# Reading side-chain swaps in a minibinder for DNA polymerase III subunit chi

The target was DNA polymerase III subunit chi from Cellvibrionales.

Target sequence: MTRIDFHILQQNSSEAAMHYACRLTEKAWRAGHKVYVHCDDVTAAEAIDTMLWQYRAESFVPHSCHPADQNPVLVGCGEHAGEHCDVFINLAKQVPMFFSRFKRLAEIVSQEDGCLSASRERYSFYKTRGYPLNTHNISG

Starting minibinder: GEEELKRLKRIEKDLPPQLRKLVRFARKYAKENPGASPEEIAKEVVKHAGSSKAYLKLLEKYKDKSPILKAIYEKAKERNAKLSQ

All structures and outcomes here were computed from a model, so they are plausible predictions that no measurement has confirmed.

## 1. Lys21 to Tyr, Leu22 to Val and Phe25 to Leu

All three residues, in the binder's second helix, rested against target Phe60. Lys21 also touched target Ser59 and hydrogen-bonded to the backbone of Trp53, Arg56 and Ser59.

The swaps were predicted to be very damaging, and the starting sequence remained the working design. The variant could not be placed reliably on the target. Losing lysine's amino group while shrinking two hydrophobic neighbours may have undone this patch.

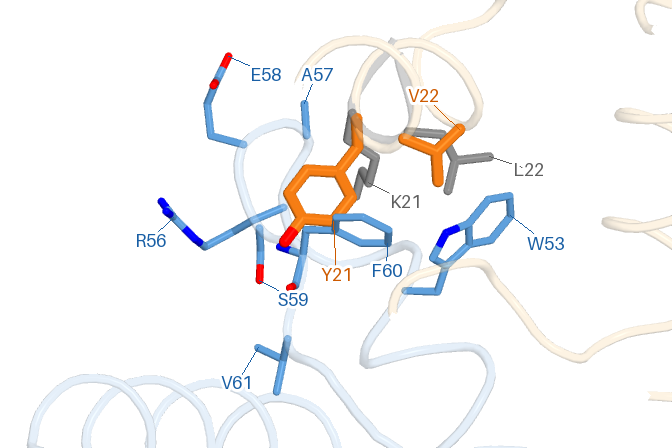
Lys21 to Tyr and Leu22 to Val, overlaid on the earlier pose, with old side chains gray, new ones orange and target residues, including Trp53, Ser59 and Phe60, blue. Only one of the repeated predictions is pictured each time, with dashes for its possible hydrogen bonds; the description keeps to bonds found in a majority of the models.

## 2. Arg24 to Lys

Binder Arg24, also in the second helix, only grazed target Glu58.

Predicted binding was essentially unchanged, and the swap was not kept. Lysine made no lasting target contact, and the backbone of binder Ser52 lost its hydrogen bond to target Asp49. Exchanging positive residues at the rim apparently mattered little.

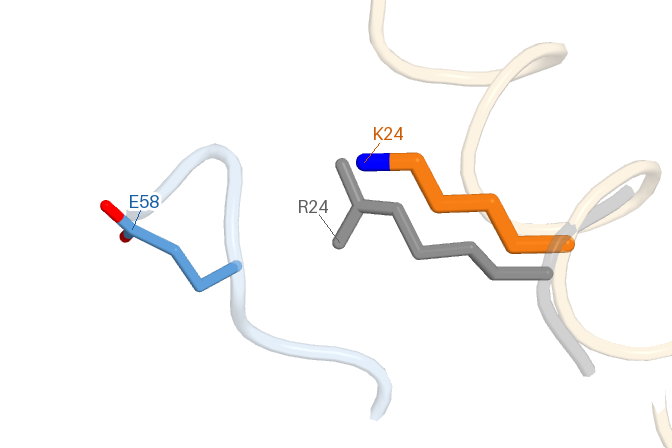
Arg24 to Lys beside target Glu58.

## 3. Phe25 to Met

This variant changed only binder Phe25, whose ring lay against target Phe60.

It ranked lower and was set aside. No dependable bound structure emerged, but a flexible methionine may be a poor substitute for a flat, rigid ring beside another aromatic residue.

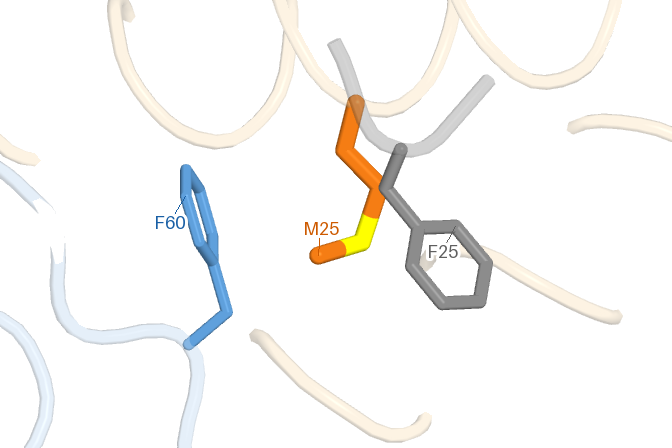
Phe25 to Met beside target Phe60.

## 4. Leu22 to Glu, Ala54 to Gly and Tyr55 to Phe

Binder Leu22 touched target Phe60, while Ala54 and Tyr55, in the binder's fourth helix, leaned on target Trp53.

The result was a large predicted loss, so the working design stayed as it was. The variant's position on the target was uncertain. A charge in a hydrophobic patch and a helix-loosening glycine were both plausible causes, though neither was tested alone.

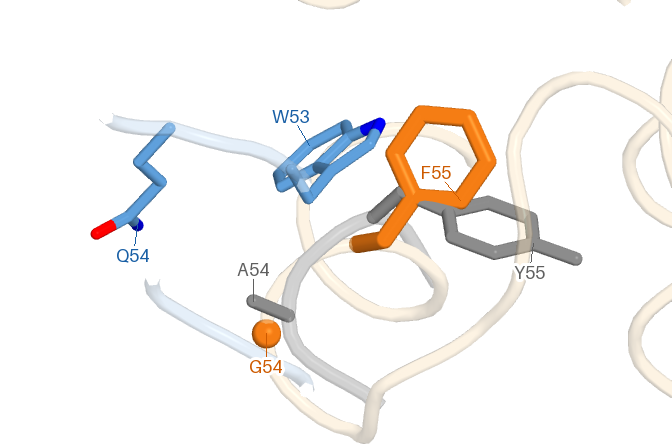
Ala54 to Gly and Tyr55 to Phe, overlaid on the earlier pose near target Trp53 and Gln54.

## 5. Lys21 to Leu, Arg24 to Ala and Ser52 to Val

Binder Lys21 bonded to the target backbone, and Arg24 brushed target Glu58. Ser52, in a binder loop, hydrogen-bonded through its backbone to target Asp49.

Predicted binding was sharply reduced, and the swaps were dropped. There was no trustworthy complex to inspect. Leucine's side chain cannot donate hydrogen bonds as lysine's does, which may explain part of the loss.

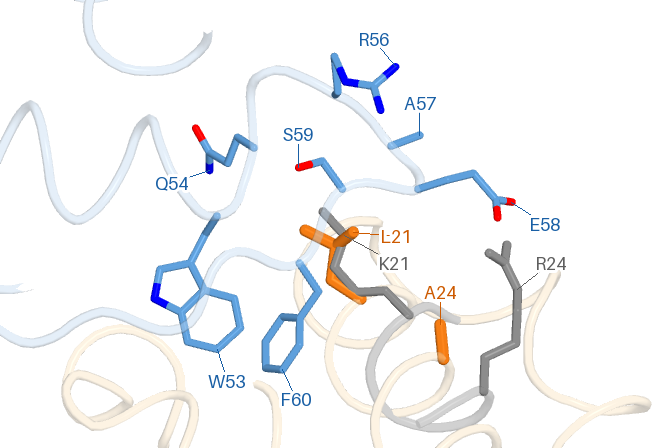
Lys21 to Leu and Arg24 to Ala near target Trp53, Arg56, Glu58, Ser59 and Phe60.

## 6. Arg24 to Lys, His48 to Ala and Arg79 to Tyr

Binder Arg24 lay at the edge of target Glu58. His48, in the binder's third helix, touched target Phe60 and Pro62 and hydrogen-bonded to the Phe60 backbone. Arg79, in its fifth helix, formed a salt bridge with target Asp69.

This variant ranked far lower and was discarded. Its binding arrangement was unresolved. Since Arg24 to Lys alone had been predicted to be harmless, suspicion fell on the other two swaps.

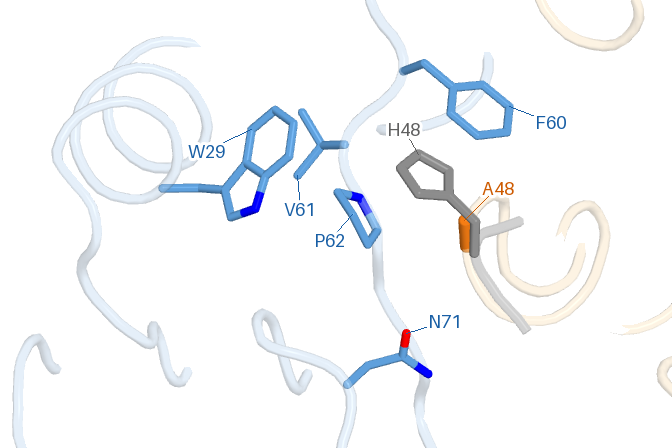
His48 to Ala near target Phe60, Pro62 and Asn71.

## 7. Phe25 to Leu, Ala49 to Gly and Ser51 to Arg

Binder Phe25 and Ala49 both contacted target Phe60. In the binder loop, Ser51 hydrogen-bonded to target Asp49 and the backbone of Cys65.

The combination was predicted to be very harmful and was not adopted. The model found no convincing placement. The smaller residues may have left Phe60 poorly covered, or arginine may have crowded the loop.

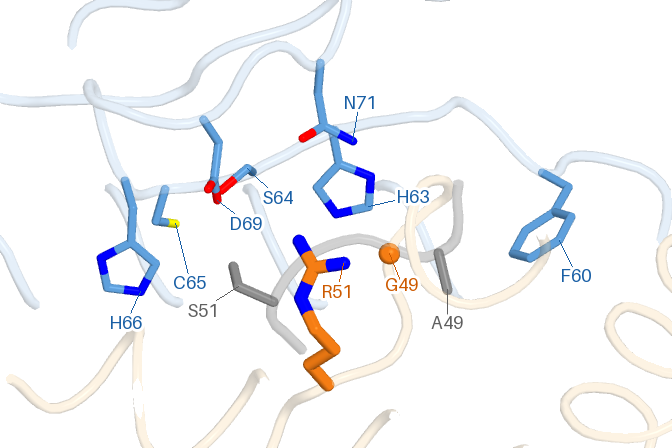
Ser51 to Arg and Ala49 to Gly, overlaid on the earlier pose near target Phe60, Ser64, Cys65 and Asp69.

## 8. Arg79 to Phe

Here binder Arg79, the salt-bridge partner of target Asp69, was swapped alone.

Predicted binding was reduced, so arginine stayed. Although the new contacts could not be established, an uncharged ring cannot form an ion pair with aspartate, suggesting that the positive charge was useful.

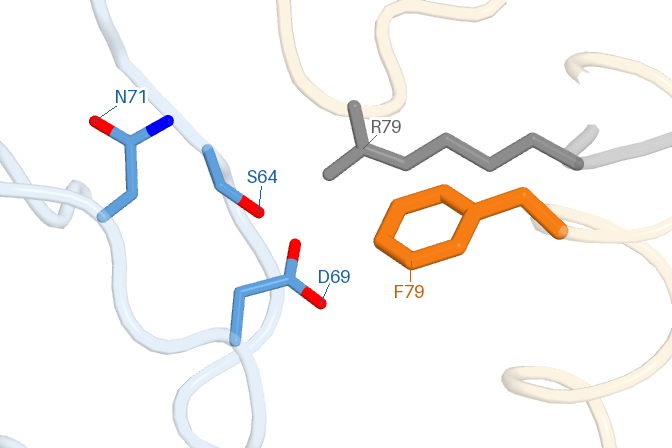
Arg79 to Phe near target Ser64, Asp69 and Asn71.

## 9. Ala54 to Phe

Binder Ala54 offered only a methyl group to target Trp53.

The swap was predicted to be advantageous, and this variant became the working design. The ring reached across Thr50, Trp53 and Gln54 on the target helix, probably covering surface that alanine had left open.

Elsewhere, binder Ala49 gained contact with Trp53, and the backbones of binder His48 and Ser51 bonded to target Asn71 and Ser64, respectively. The backbone bond from binder Ser52 to target Asp49 was lost.

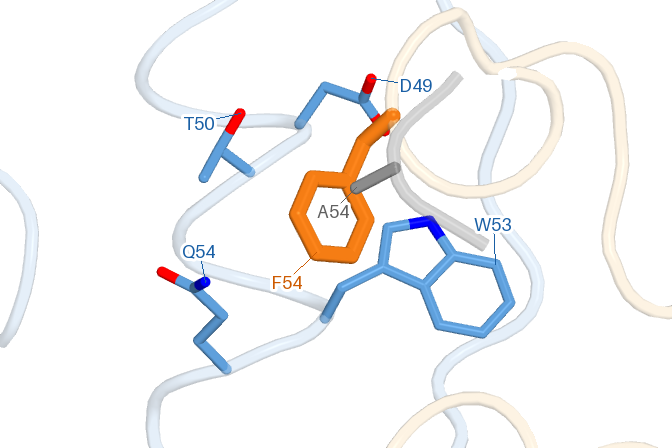
Ala54 to Phe near target Thr50, Trp53 and Gln54.

## 10. His48 to Ala

In the new working design, binder His48 lay against target Phe60 and Pro62, bonded to the Phe60 backbone, and reached target Asn71 through its own backbone.

A large predicted loss followed, and histidine was retained. Alanine still touched Phe60 and bonded to Asn71, but the Pro62 contact and the hydrogen bond to Phe60 disappeared. Histidine's value probably came from combining a ring with a hydrogen-bond donor.

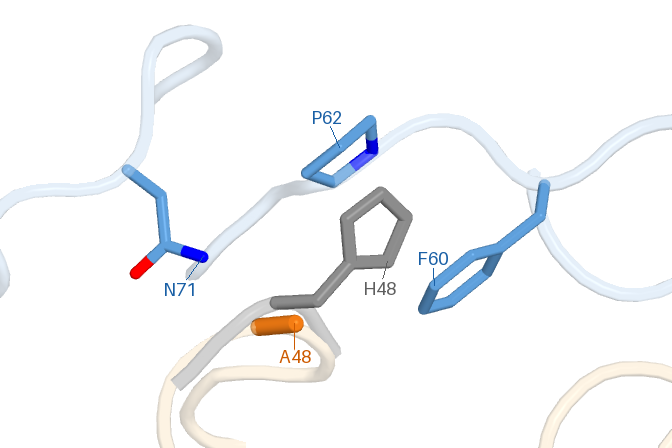
His48 to Ala beside target Phe60, Pro62 and Asn71.

## 11. Phe54 to Tyr, Tyr55 to Ile and Ser84 to Asn

Binder Phe54 covered target Thr50, Trp53 and Gln54, and binder Tyr55 also touched Trp53. Ser84, in the binder's fifth helix, had no stable target partner.

Predicted binding was improved, and all three swaps entered the working design. Tyr54 preserved the ring's packing and added a hydrogen bond to target Gln54. Ile55 still met Trp53, Asn84 skimmed target His66, and binder Ser51 lost a backbone bond to target Asp69. The added hydrogen bond was an appealing explanation, but this variant could not separate the swaps' contributions.

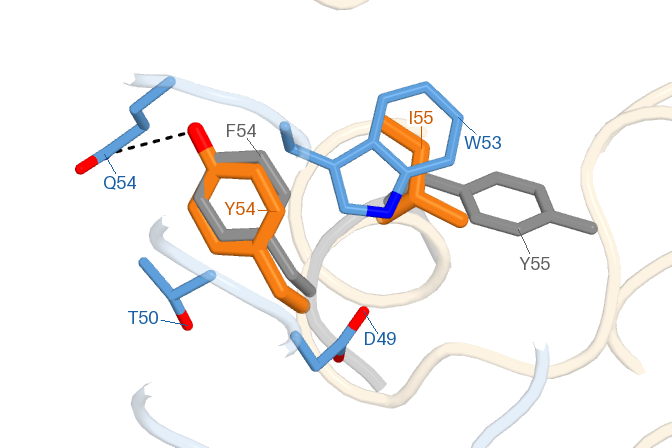
Phe54 to Tyr and Tyr55 to Ile near target Thr50, Trp53 and Gln54.

## 12. Tyr54 to Arg

Binder Tyr54 spanned target Thr50, Trp53 and Gln54, hydrogen-bonding to the last.

The variant ranked far below the working design, which kept tyrosine. Arginine made only glancing contact with Thr50 and Gln54. Binder Ser51 gained a hydrogen bond to target Ser64 but lost its backbone pairing with Cys65, and binder Ser52 lost its bonds to target Asp49 and Trp53. A long side chain apparently could not replace a ring, whose packing may also have steadied the loop.

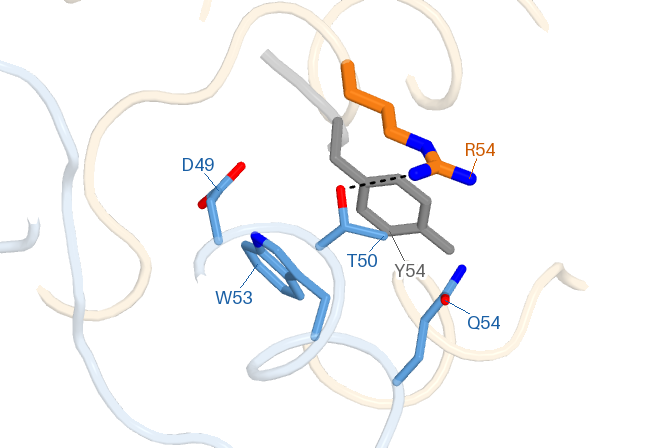
Tyr54 to Arg near target Asp49, Thr50, Trp53 and Gln54.

## 13. Ser51 to Gly

The backbone of binder Ser51 hydrogen-bonded to target Ser64 and to the backbone of Cys65.

The swap was predicted to be highly damaging and was rejected. Glycine merely brushed target Ser64, Cys65 and Asp69, while binder Ala49 lost contact with target Phe60. Glycine has the same backbone bonding groups as serine, so its greater flexibility was the likely problem. Even backbone contacts can depend on the side chain.

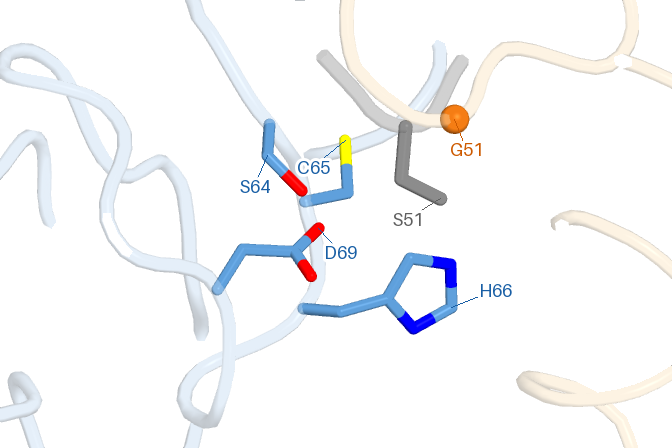
Ser51 to Gly near target Ser64, Cys65, His66 and Asp69.

## 14. Gln18 to Gly

Gln18, in the binder's second helix, rested on target Trp53.

Glycine was predicted to be tolerated, ranking about level, but was not carried forward. Only a faint contact with Trp53 remained. Glutamine's contribution may have been small because other binder residues already surrounded that ring.

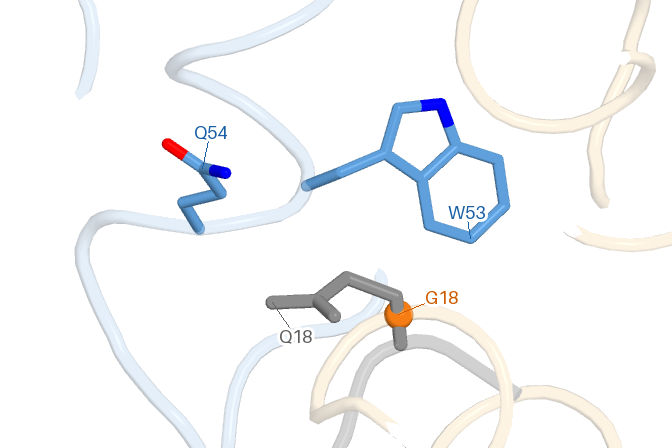
Gln18 to Gly near target Trp53 and Gln54.

## 15. Glu2 to Lys, His48 to Gln and Tyr54 to Phe

Glu2, in the binder's first helix, had no persistent target contact. Binder His48 engaged target Phe60, Pro62 and Asn71, while Tyr54 lay along the target helix and bonded to its Gln54.

Together the swaps were predicted to be harmful, and none was kept. Gln48 retained the Phe60 packing and Asn71 bond but lacked the Phe60 hydrogen bond and Pro62 contact. Phe54 kept its packing, lost the Gln54 bond and gained a backbone bond to target Asp49. Binder Ser51 gained bonds to target Asp69, and binder Ala49 slipped off Phe60. The losses at position 48 echoed variant 10, making that swap a likely contributor.

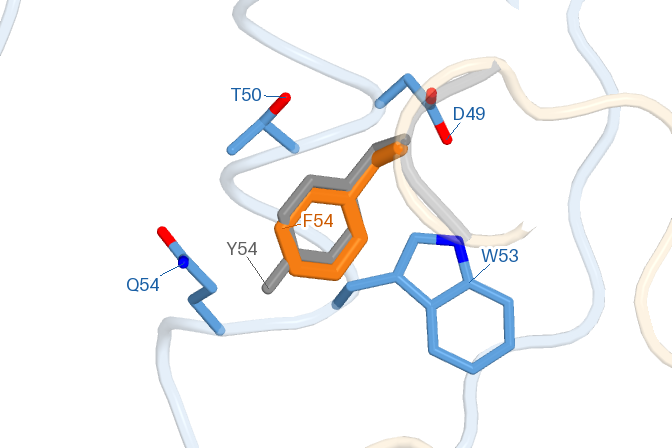
Tyr54 to Phe near target Asp49, Thr50, Trp53 and Gln54.

## 16. Lys47 to Arg, His48 to Gln and Arg79 to Lys

Binder Lys47 and His48 bonded through their backbones to target Asn71, with His48 also holding target Phe60 and Pro62. Binder Arg79 paired with target Asp69.

Predicted binding was greatly reduced, leaving the working design in place. Lys79 preserved the salt bridge, but Arg47 had no lasting contact and Gln48 only grazed Pro62 and Asn71. The loss therefore probably arose in the third helix.

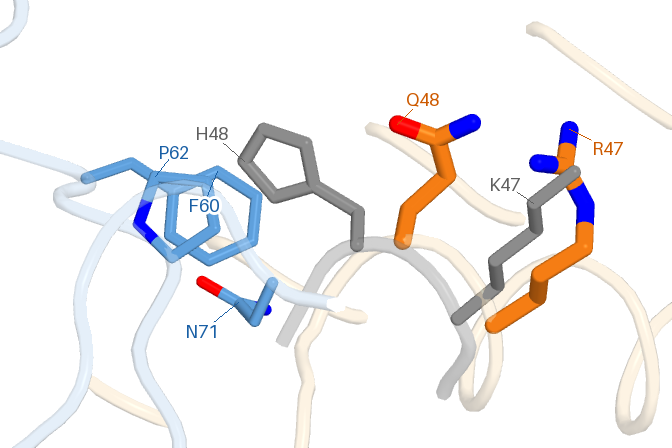
His48 to Gln and Lys47 to Arg near target Phe60, Pro62 and Asn71.

## The resulting design and what the predictions favor

Variant 11 was the best overall, ranking far above the start with a confidently modelled interface. Its net swaps were Ala54 to Tyr, Tyr55 to Ile and Ser84 to Asn.

Final minibinder: GEEELKRLKRIEKDLPPQLRKLVRFARKYAKENPGASPEEIAKEVVKHAGSSKYILKLLEKYKDKSPILKAIYEKAKERNAKLNQ

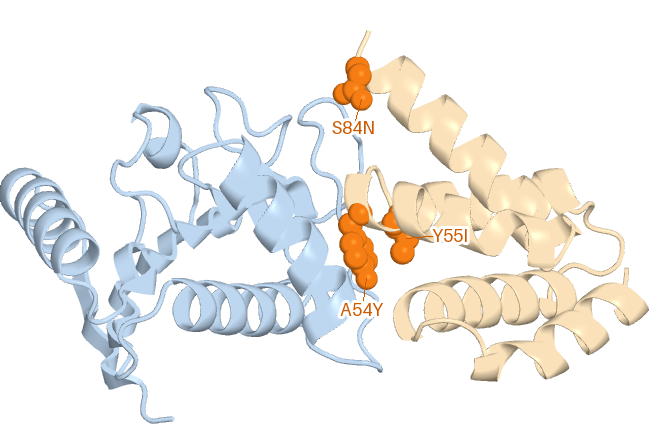
The final complex, with the target pale blue, the binder pale orange and side chains that differ from the start as orange spheres.

The predictions favor a binder that surrounds target Trp53 and Phe60 and hydrogen-bonds to the nearby backbone. Single swaps gave the clearest guidance: an aromatic ring at binder position 54 against the target helix, histidine at 48 and phenylalanine at 25 beside Phe60, serine at 51 in the loop, and arginine at 79, probably for its charge, opposite target Asp69.

Modelled contacts and combined swaps gave weaker support for binder Lys21, Lys47 and Ser52 as hydrogen-bonding partners, and Leu22, Ala49 and Ile55 for hydrophobic packing. Positions 18 and 24 tolerated the single swaps tried.

The predictions argue against glycine at 51, arginine at 54, methionine at 25 and phenylalanine at 79, and against giving up the histidine ring at 48.